The target is tubulin-specific chaperone A from Helotiales.

Target sequence: MSFSSRASESPVHCPLRAPISTRHTTIPTRSPRALHRLYSEKSSADGLIESIQDQYAVARDEFEIASEETERQTAYAQADRNAAREELNKLKGMYDEALEGENGEEIQMRVGNRIRELDHAVQALEELAKRGD

Starting minibinder sequence: SRIEREIERLQEQIRAFQALLARVRERIRESGGSEFLQIAARLIEDQIQRLSEIVAVLQEQLRQMQ

The two are predicted to dock like this:
Amino acid sequence: MSFSSRASESPVHCPLRAPISTRHTTIPTRSPRALHRLYSEKSSADGLIESIQDQYAVARDEFEIASEETERQTAYAQADRNAAREELNKLKGMYDEALEGENGEEIQMRVGNRIRELDHAVQALEELAKRGD
Amino acid sequence: SRIEREIERLQEQIRAFQALLARVRERIRESGGSEFLQIAARLIEDQIQRLSEIVAVLQEQLRQMQ
């Protein structure tokens, strides 16, 4: 069962497993959409994923700041919640656009759950603030 | 009385936060323990605790008036 599932082998000599977020010996694929190159396991999906992960880190950091400010009930808490929402919406726009491309299933599998979880956390923070008026 | 109305208002807020907390906890289970949802849950729990402490003070004040 095990080795038949990923039959390591397939084609390339480095079937990268996404343990590396910055691993993008991006390279020649003759791929279709953006700046492409040869199709291979190092594909335009990796570039899109990296961009999404960078924006995810920004939105995550804003959520953490907003959470701390909300806990302390500071004058900045609402502005920080707004910033977290803004960065998350930017992230969701990037994600939604990537889903429409040829790599959408891979994109959803690799980052969809974490984006949804962060969105729910931002929503909970917003609901907490509304009811705590 | 004013104190009674304030107690009722705070208890309604507590019920609303308890409902929010239940939804967040369900999402934590669905996500396998999302760290960010756990942060949100702790903030909601803290708010419920703060409001409950205020209610307790007001209930004691009301008792002293009776």

All structures and binding effects here are computed predictions, not measurements.

Q: What does F17L do in the binder's first helix?

A: It is predicted to strengthen binding. Phenylalanine lies against the target's L128, R131 and G132, while leucine touches only L128 and R131. The smaller, more flexible side chain may fit this spot more comfortably. The variant becomes the working design, the best so far and the basis for further swaps.

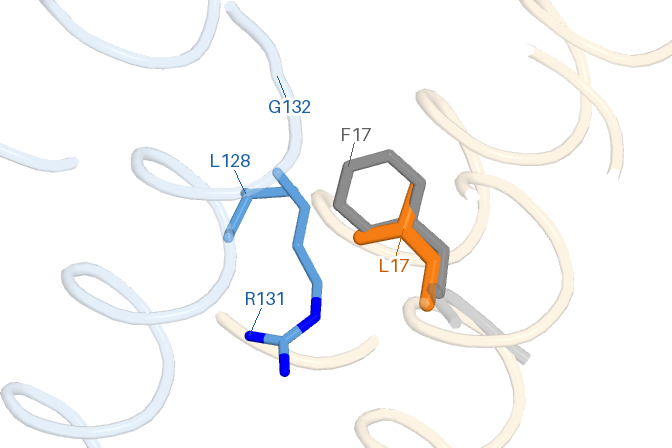
F17L beside target L128, R131 and G132, with the old side chain gray, the new one orange and target residues blue. Each close-up shows one of several predicted models, with close polar atoms joined by dashes; the text follows the consensus of the predictions, so the two can differ.

Q: What about S34L, in the binder's loop?

A: This swap is predicted to weaken binding sharply. Both side chains touch target E117, but binder I39 loses its contact with target F63. A bulky, nonpolar leucine may suit the loop and the neighboring acid less well than serine does.

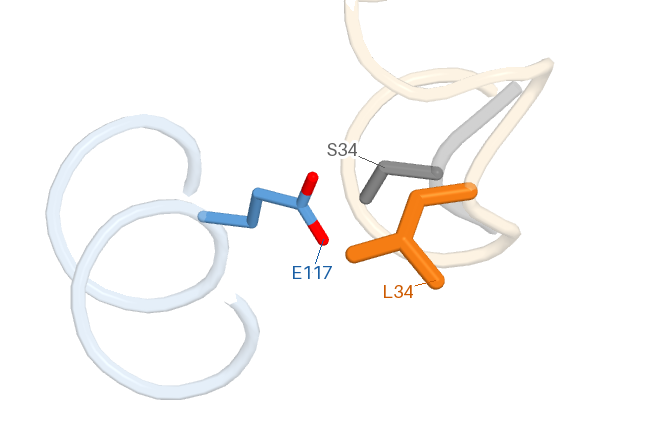
S34L beside target E117.

Q: How does I39V fare in the second helix?

A: Predicted binding is essentially unchanged. Isoleucine rests on target F63, whereas the shorter valine only grazes target S67, so that F63 contact seems to contribute little. The working design keeps I39.

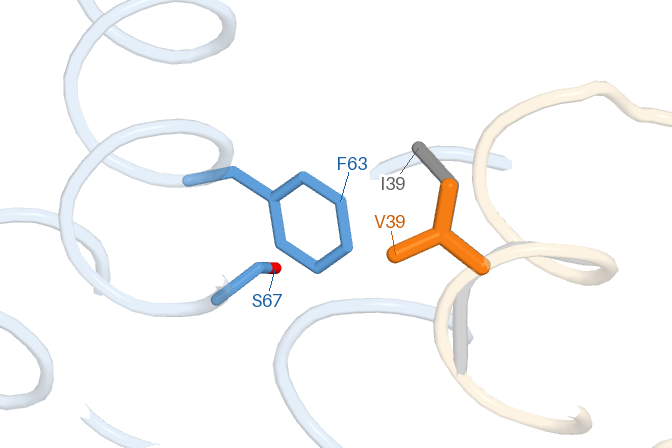
I39V with target F63 and S67.

Q: What happens with L17M, S31A and R42A together?

A: The trio is predicted to destabilize the complex greatly. M17 and A31 keep their predecessors' target partners, L128 and R131 for the first and E117 for the second. Alanine at 42 gives up a salt bridge to target E71. That loss is a plausible cause, though the swaps cannot be separated.

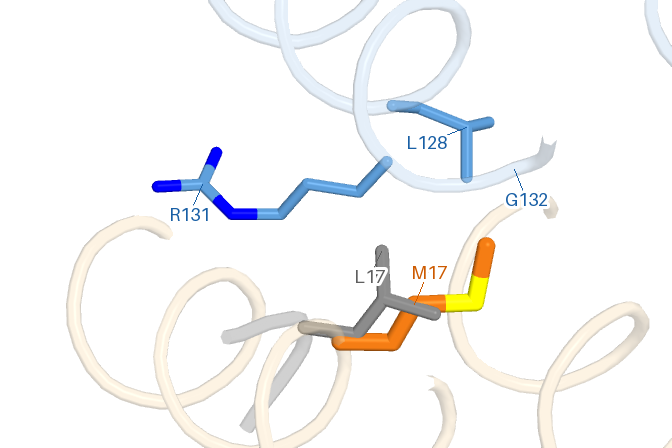
L17M near target L128, R131 and G132.

Q: What does Q13E do in the first helix?

A: It leaves predicted binding about where it was. Glutamate still leans on target R131 but loses glutamine's hydrogen bond to that residue's backbone, and forms no salt bridge despite the opposite charge. Binder L17 also slips off target L128. Q13 stays.

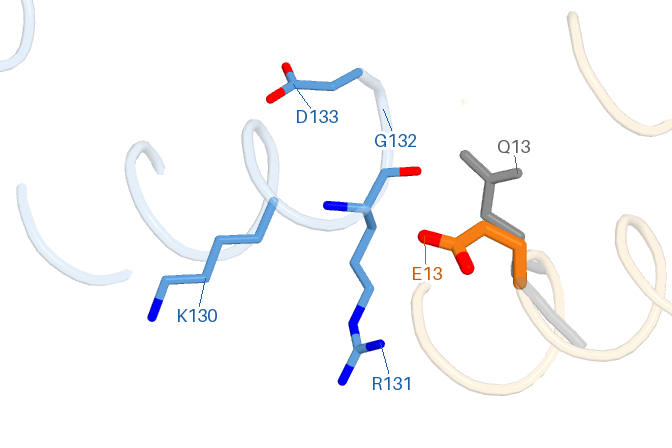
Q13E near target K130, R131, G132 and D133.

Q: And R50L, farther along the second helix?

A: Binding is predicted to weaken drastically, and the variant has no reliable placement on the target. R50 only brushes target Q73, so its direct contacts do not explain the result.

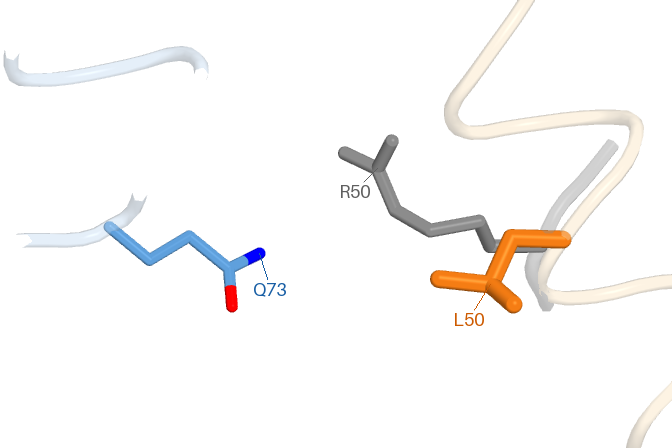
R50L near target Q73, with the variant overlaid on the working design's pose.

Q: What comes of combining L17F, F36M and R42H?

A: A large destabilization of the complex is predicted, with no dependable binding arrangement. The swaps undo F17L, replace the ring that sits on target R60, F63 and L118, and remove the arginine paired with target E71. Any of them could contribute.

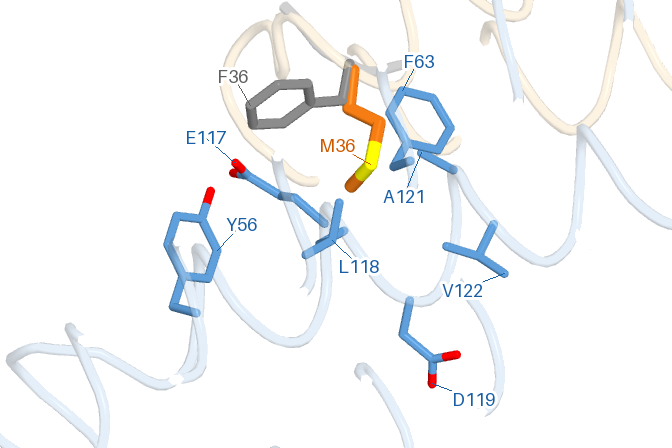
F36M near target F63, E117, L118 and A121, with the variant overlaid on the working design's pose.

Q: How about F36V, A40L and R42Y, all in the second helix?

A: Together they are predicted to weaken binding severely. V36 keeps phenylalanine's partners and adds target E117 and A121. L40 presses on target F63, A124 and L125, where alanine only skimmed A121 and A124. Other contacts appear too, including a salt bridge from binder E35 to target R60.

However, Y42 loses the E71 salt bridge, and binder L17 and Q47 both leave target L128. The bulkier L40 may pry that end away. R42 has also been replaced in two other poorly performing variants, though never alone.

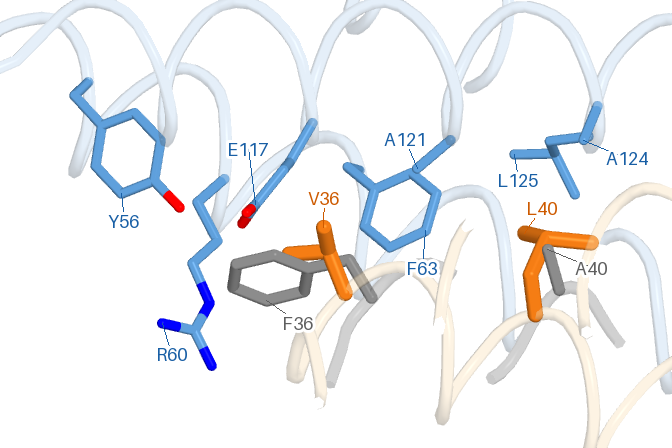
F36V and A40L among target R60, F63, E117, A121, A124 and L125.

Q: What is the effect of I44V in the second helix?

A: The swap is predicted to be roughly neutral. Valine reaches target L128 just as isoleucine does, so the extra carbon appears dispensable. The working design retains I44.

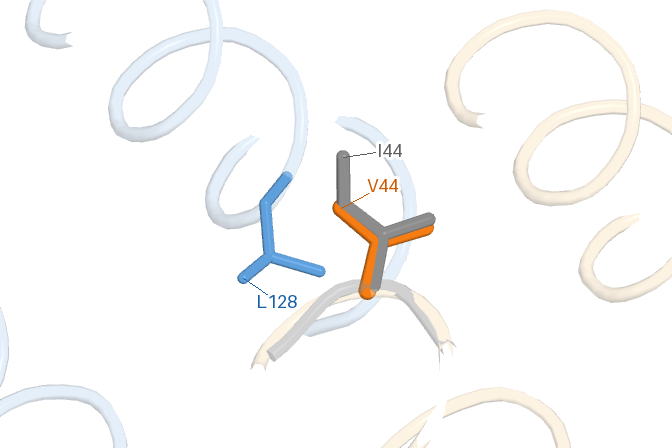
I44V beside target L128.

Q: What does L37Q do in the same helix?

A: It is predicted to destabilize the complex substantially. Leucine covers target H120 and A121. Glutamine trades that for a hydrogen bond to the backbone of target E117, and binder S31 loses its E117 contact. The polar bond seems a poor substitute for nonpolar packing.

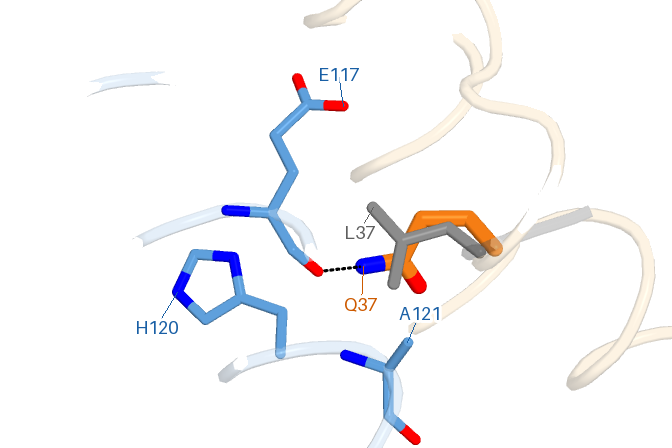
L37Q with target E117, H120 and A121.

Q: How does the binder respond to Q13D?

A: Aspartate here is predicted to strengthen binding. It replaces the hydrogen bond to target R131's backbone with a salt bridge to its side chain, although binder L20 loses touch with target L128. Since glutamate brought no gain, the shorter side chain probably positions the charge better. Q13D joins F17L in the working design.

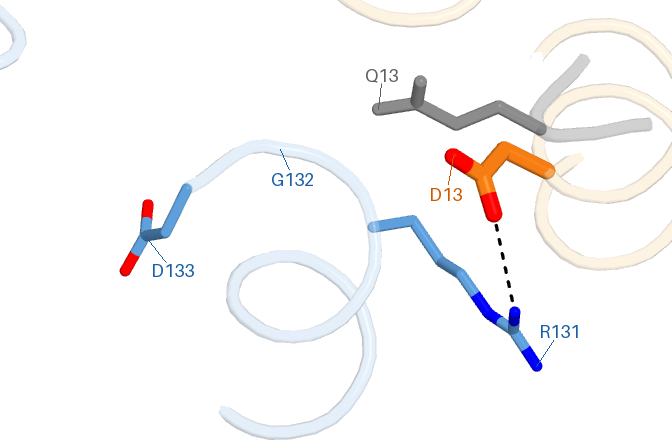
Q13D near target R131, G132 and D133.

Q: What about L37Y?

A: Tyrosine is predicted to weaken binding. It touches target E117 and H120 and hydrogen-bonds to H120, while binder F36 picks up target Y56. But the A121 contact disappears, as does binder S31's contact with E117. As with glutamine, a new hydrogen bond apparently cannot make up for leucine's fit over A121.

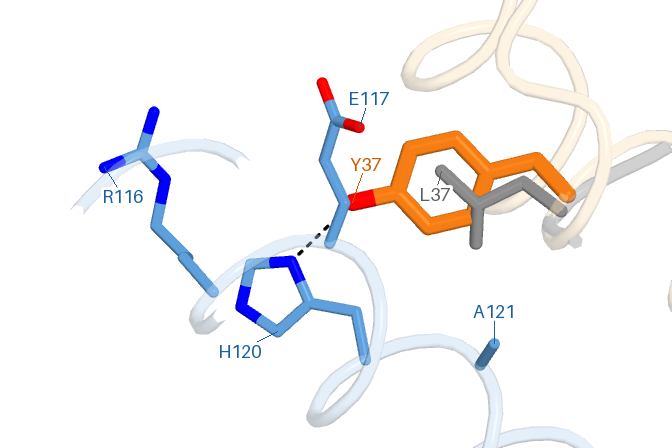
L37Y with target R116, E117, H120 and A121.

Q: What do R27L, F36V and I39R do as a set?

A: They are predicted to stabilize the complex. In the first helix, L27 stays against target H120 without arginine's hydrogen bond. V36 adds target E117 and A121 to R60, F63 and L118. R39 keeps target F63, adds S67 and forms salt bridges with E64 and E71, a natural match for this acidic stretch.

Elsewhere, binder L20 gains target A124, L37 gains E117, and S34 hydrogen-bonds to E117. No single swap can take the credit, and F36V also appeared in a variant that fared badly. All three enter the working design.

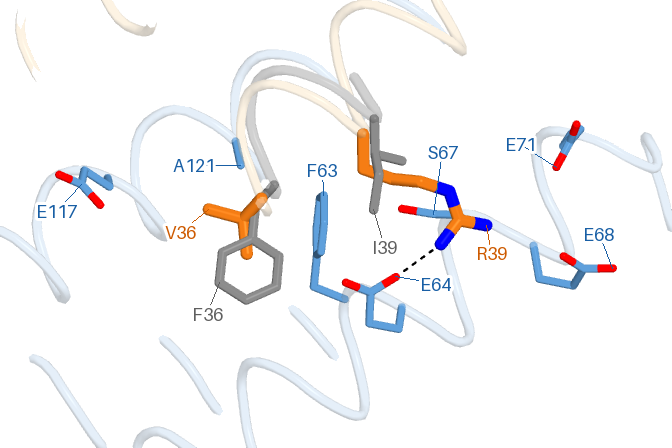
F36V and I39R among target F63, E64, S67, E71, E117 and A121.

Q: Where do L20Q, V36A and R39E lead?

A: They are predicted to weaken binding heavily, leaving no trustworthy model of the complex. Glutamine puts a polar group where leucine met target A124 and E127, and alanine offers less surface than valine. Glutamate would probably repel target E64 and E71, arginine's former partners.

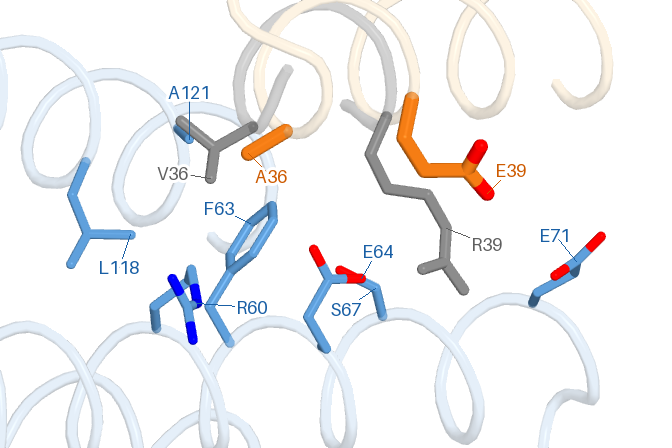
V36A and R39E near target F63, E64, E71 and L118, with the variant overlaid on the working design's pose.

Q: What if V36A and R39E are paired with L17F?

A: This combination is predicted to destabilize the complex severely, and the binder docks differently. F17 moves from target L128 and R131 to N113, R114 and E117. A36 lands on target A124 and E127, and E39 finds no steady partner. Reduced packing and the reversed charge may both disfavor the earlier arrangement.

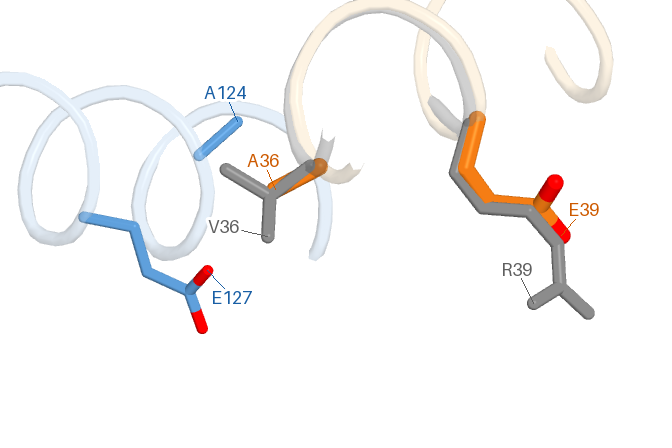
V36A and R39E with target A124 and E127, with the working design overlaid on the variant's pose.

Q: How do V36E, L37F and Q47K fare?

A: Predicted binding weakens greatly. E36 forms a salt bridge with target R60, but sits near the like-charged E64 and loses E117, L118 and A121. F37 gives up target H120, binder S34 leaves E117, and R39 leaves F63.

K47 goes beyond glutamine's contact with target L128, hydrogen-bonding to the backbone at L128 and R131 and pairing with D133. These gains apparently fail to offset the losses around binder positions 36 and 37.

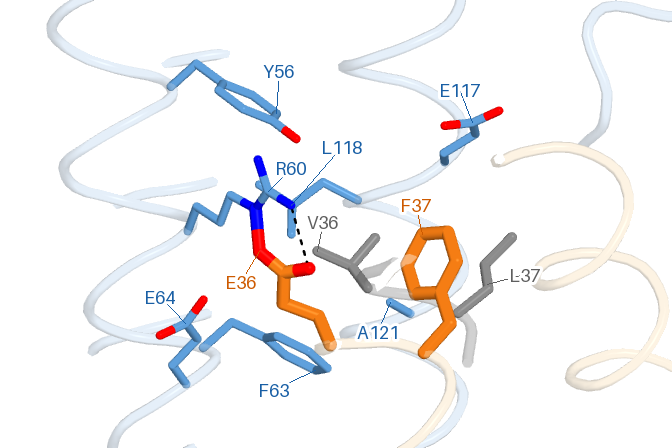
V36E and L37F among target R60, F63, E64, E117, L118 and A121.

Q: What about D13M, V36S and R39Q?

A: The set is predicted to weaken binding considerably. M13 loses the salt bridge and scarcely reaches target R131. S36 retains only target F63. Q39 still lies on F63 and S67 but has no charge to pair with E64 and E71. Both charge pairing and packing suffer, and their shares are unclear.

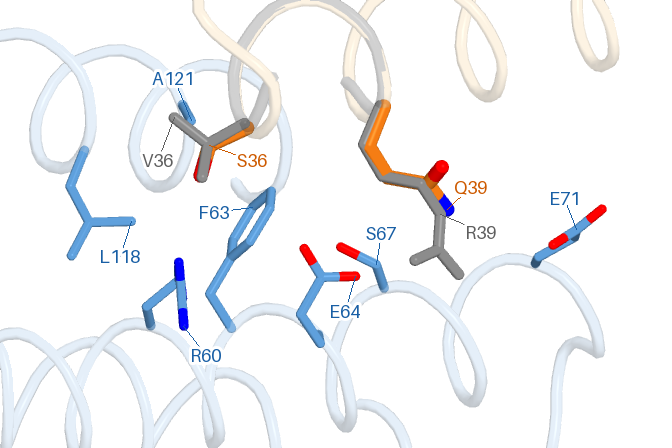
V36S and R39Q near target R60, F63, E64, S67 and E71.

Q: What results from A16G, V24I and L37I?

A: The complex is predicted to be much less stable. G16 loses most of alanine's contact with target R131. I24 meets target H120, where valine only grazed A124, and I37 keeps leucine's partners. Around target E117, binder L27 gains a contact, while S31 and S34 exchange packing for hydrogen bonds. These shifts do not clearly explain the drop, though glycine may loosen the first helix.

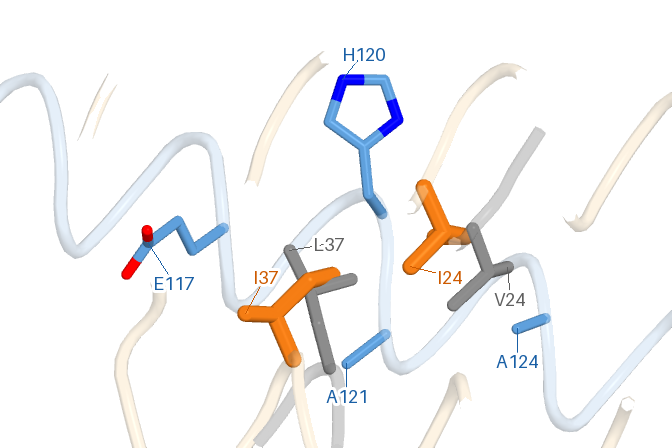
L37I and V24I with target E117, H120, A121 and A124.

The best design overall carries Q13D, F17L, R27L, F36V and I39R. It is predicted to bind far more strongly than the starting minibinder, with a confidently modelled interface.

Final sequence: SRIEREIERLQEDIRALQALLARVRELIRESGGSEVLQRAARLIEDQIQRLSEIVAVLQEQLRQMQ

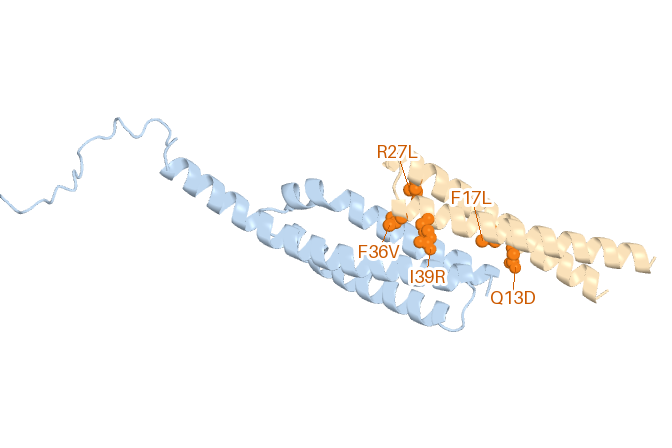
The final complex, with the target pale blue, the binder pale orange and side chains that differ from the start as orange spheres.

For this target, the predictions favor medium-sized nonpolar side chains along its helices. Binder L17 covers target L128 and R131, and L37 spans target E117, H120 and A121. At both positions, leucine outperforms the aromatic residue it was directly compared with. Binder V36 by target F63 and L118, L20 by A124 and L27 by H120 extend this surface, though none was tested alone.

Around that packing, the predictions favor well-placed opposite charges: a short acid at binder 13 for target R131 and, on the evidence of combined swaps, arginine at 39 for target E64 and E71. They also favor keeping the small, polar S34 in the loop, along with R50 and, more tentatively, R42.

They disfavor trading packing at binder 37 for hydrogen bonds. Alanine, serine or glutamate at 36, an acid at 39 and glycine at 16 also look risky, although each appeared only alongside other swaps.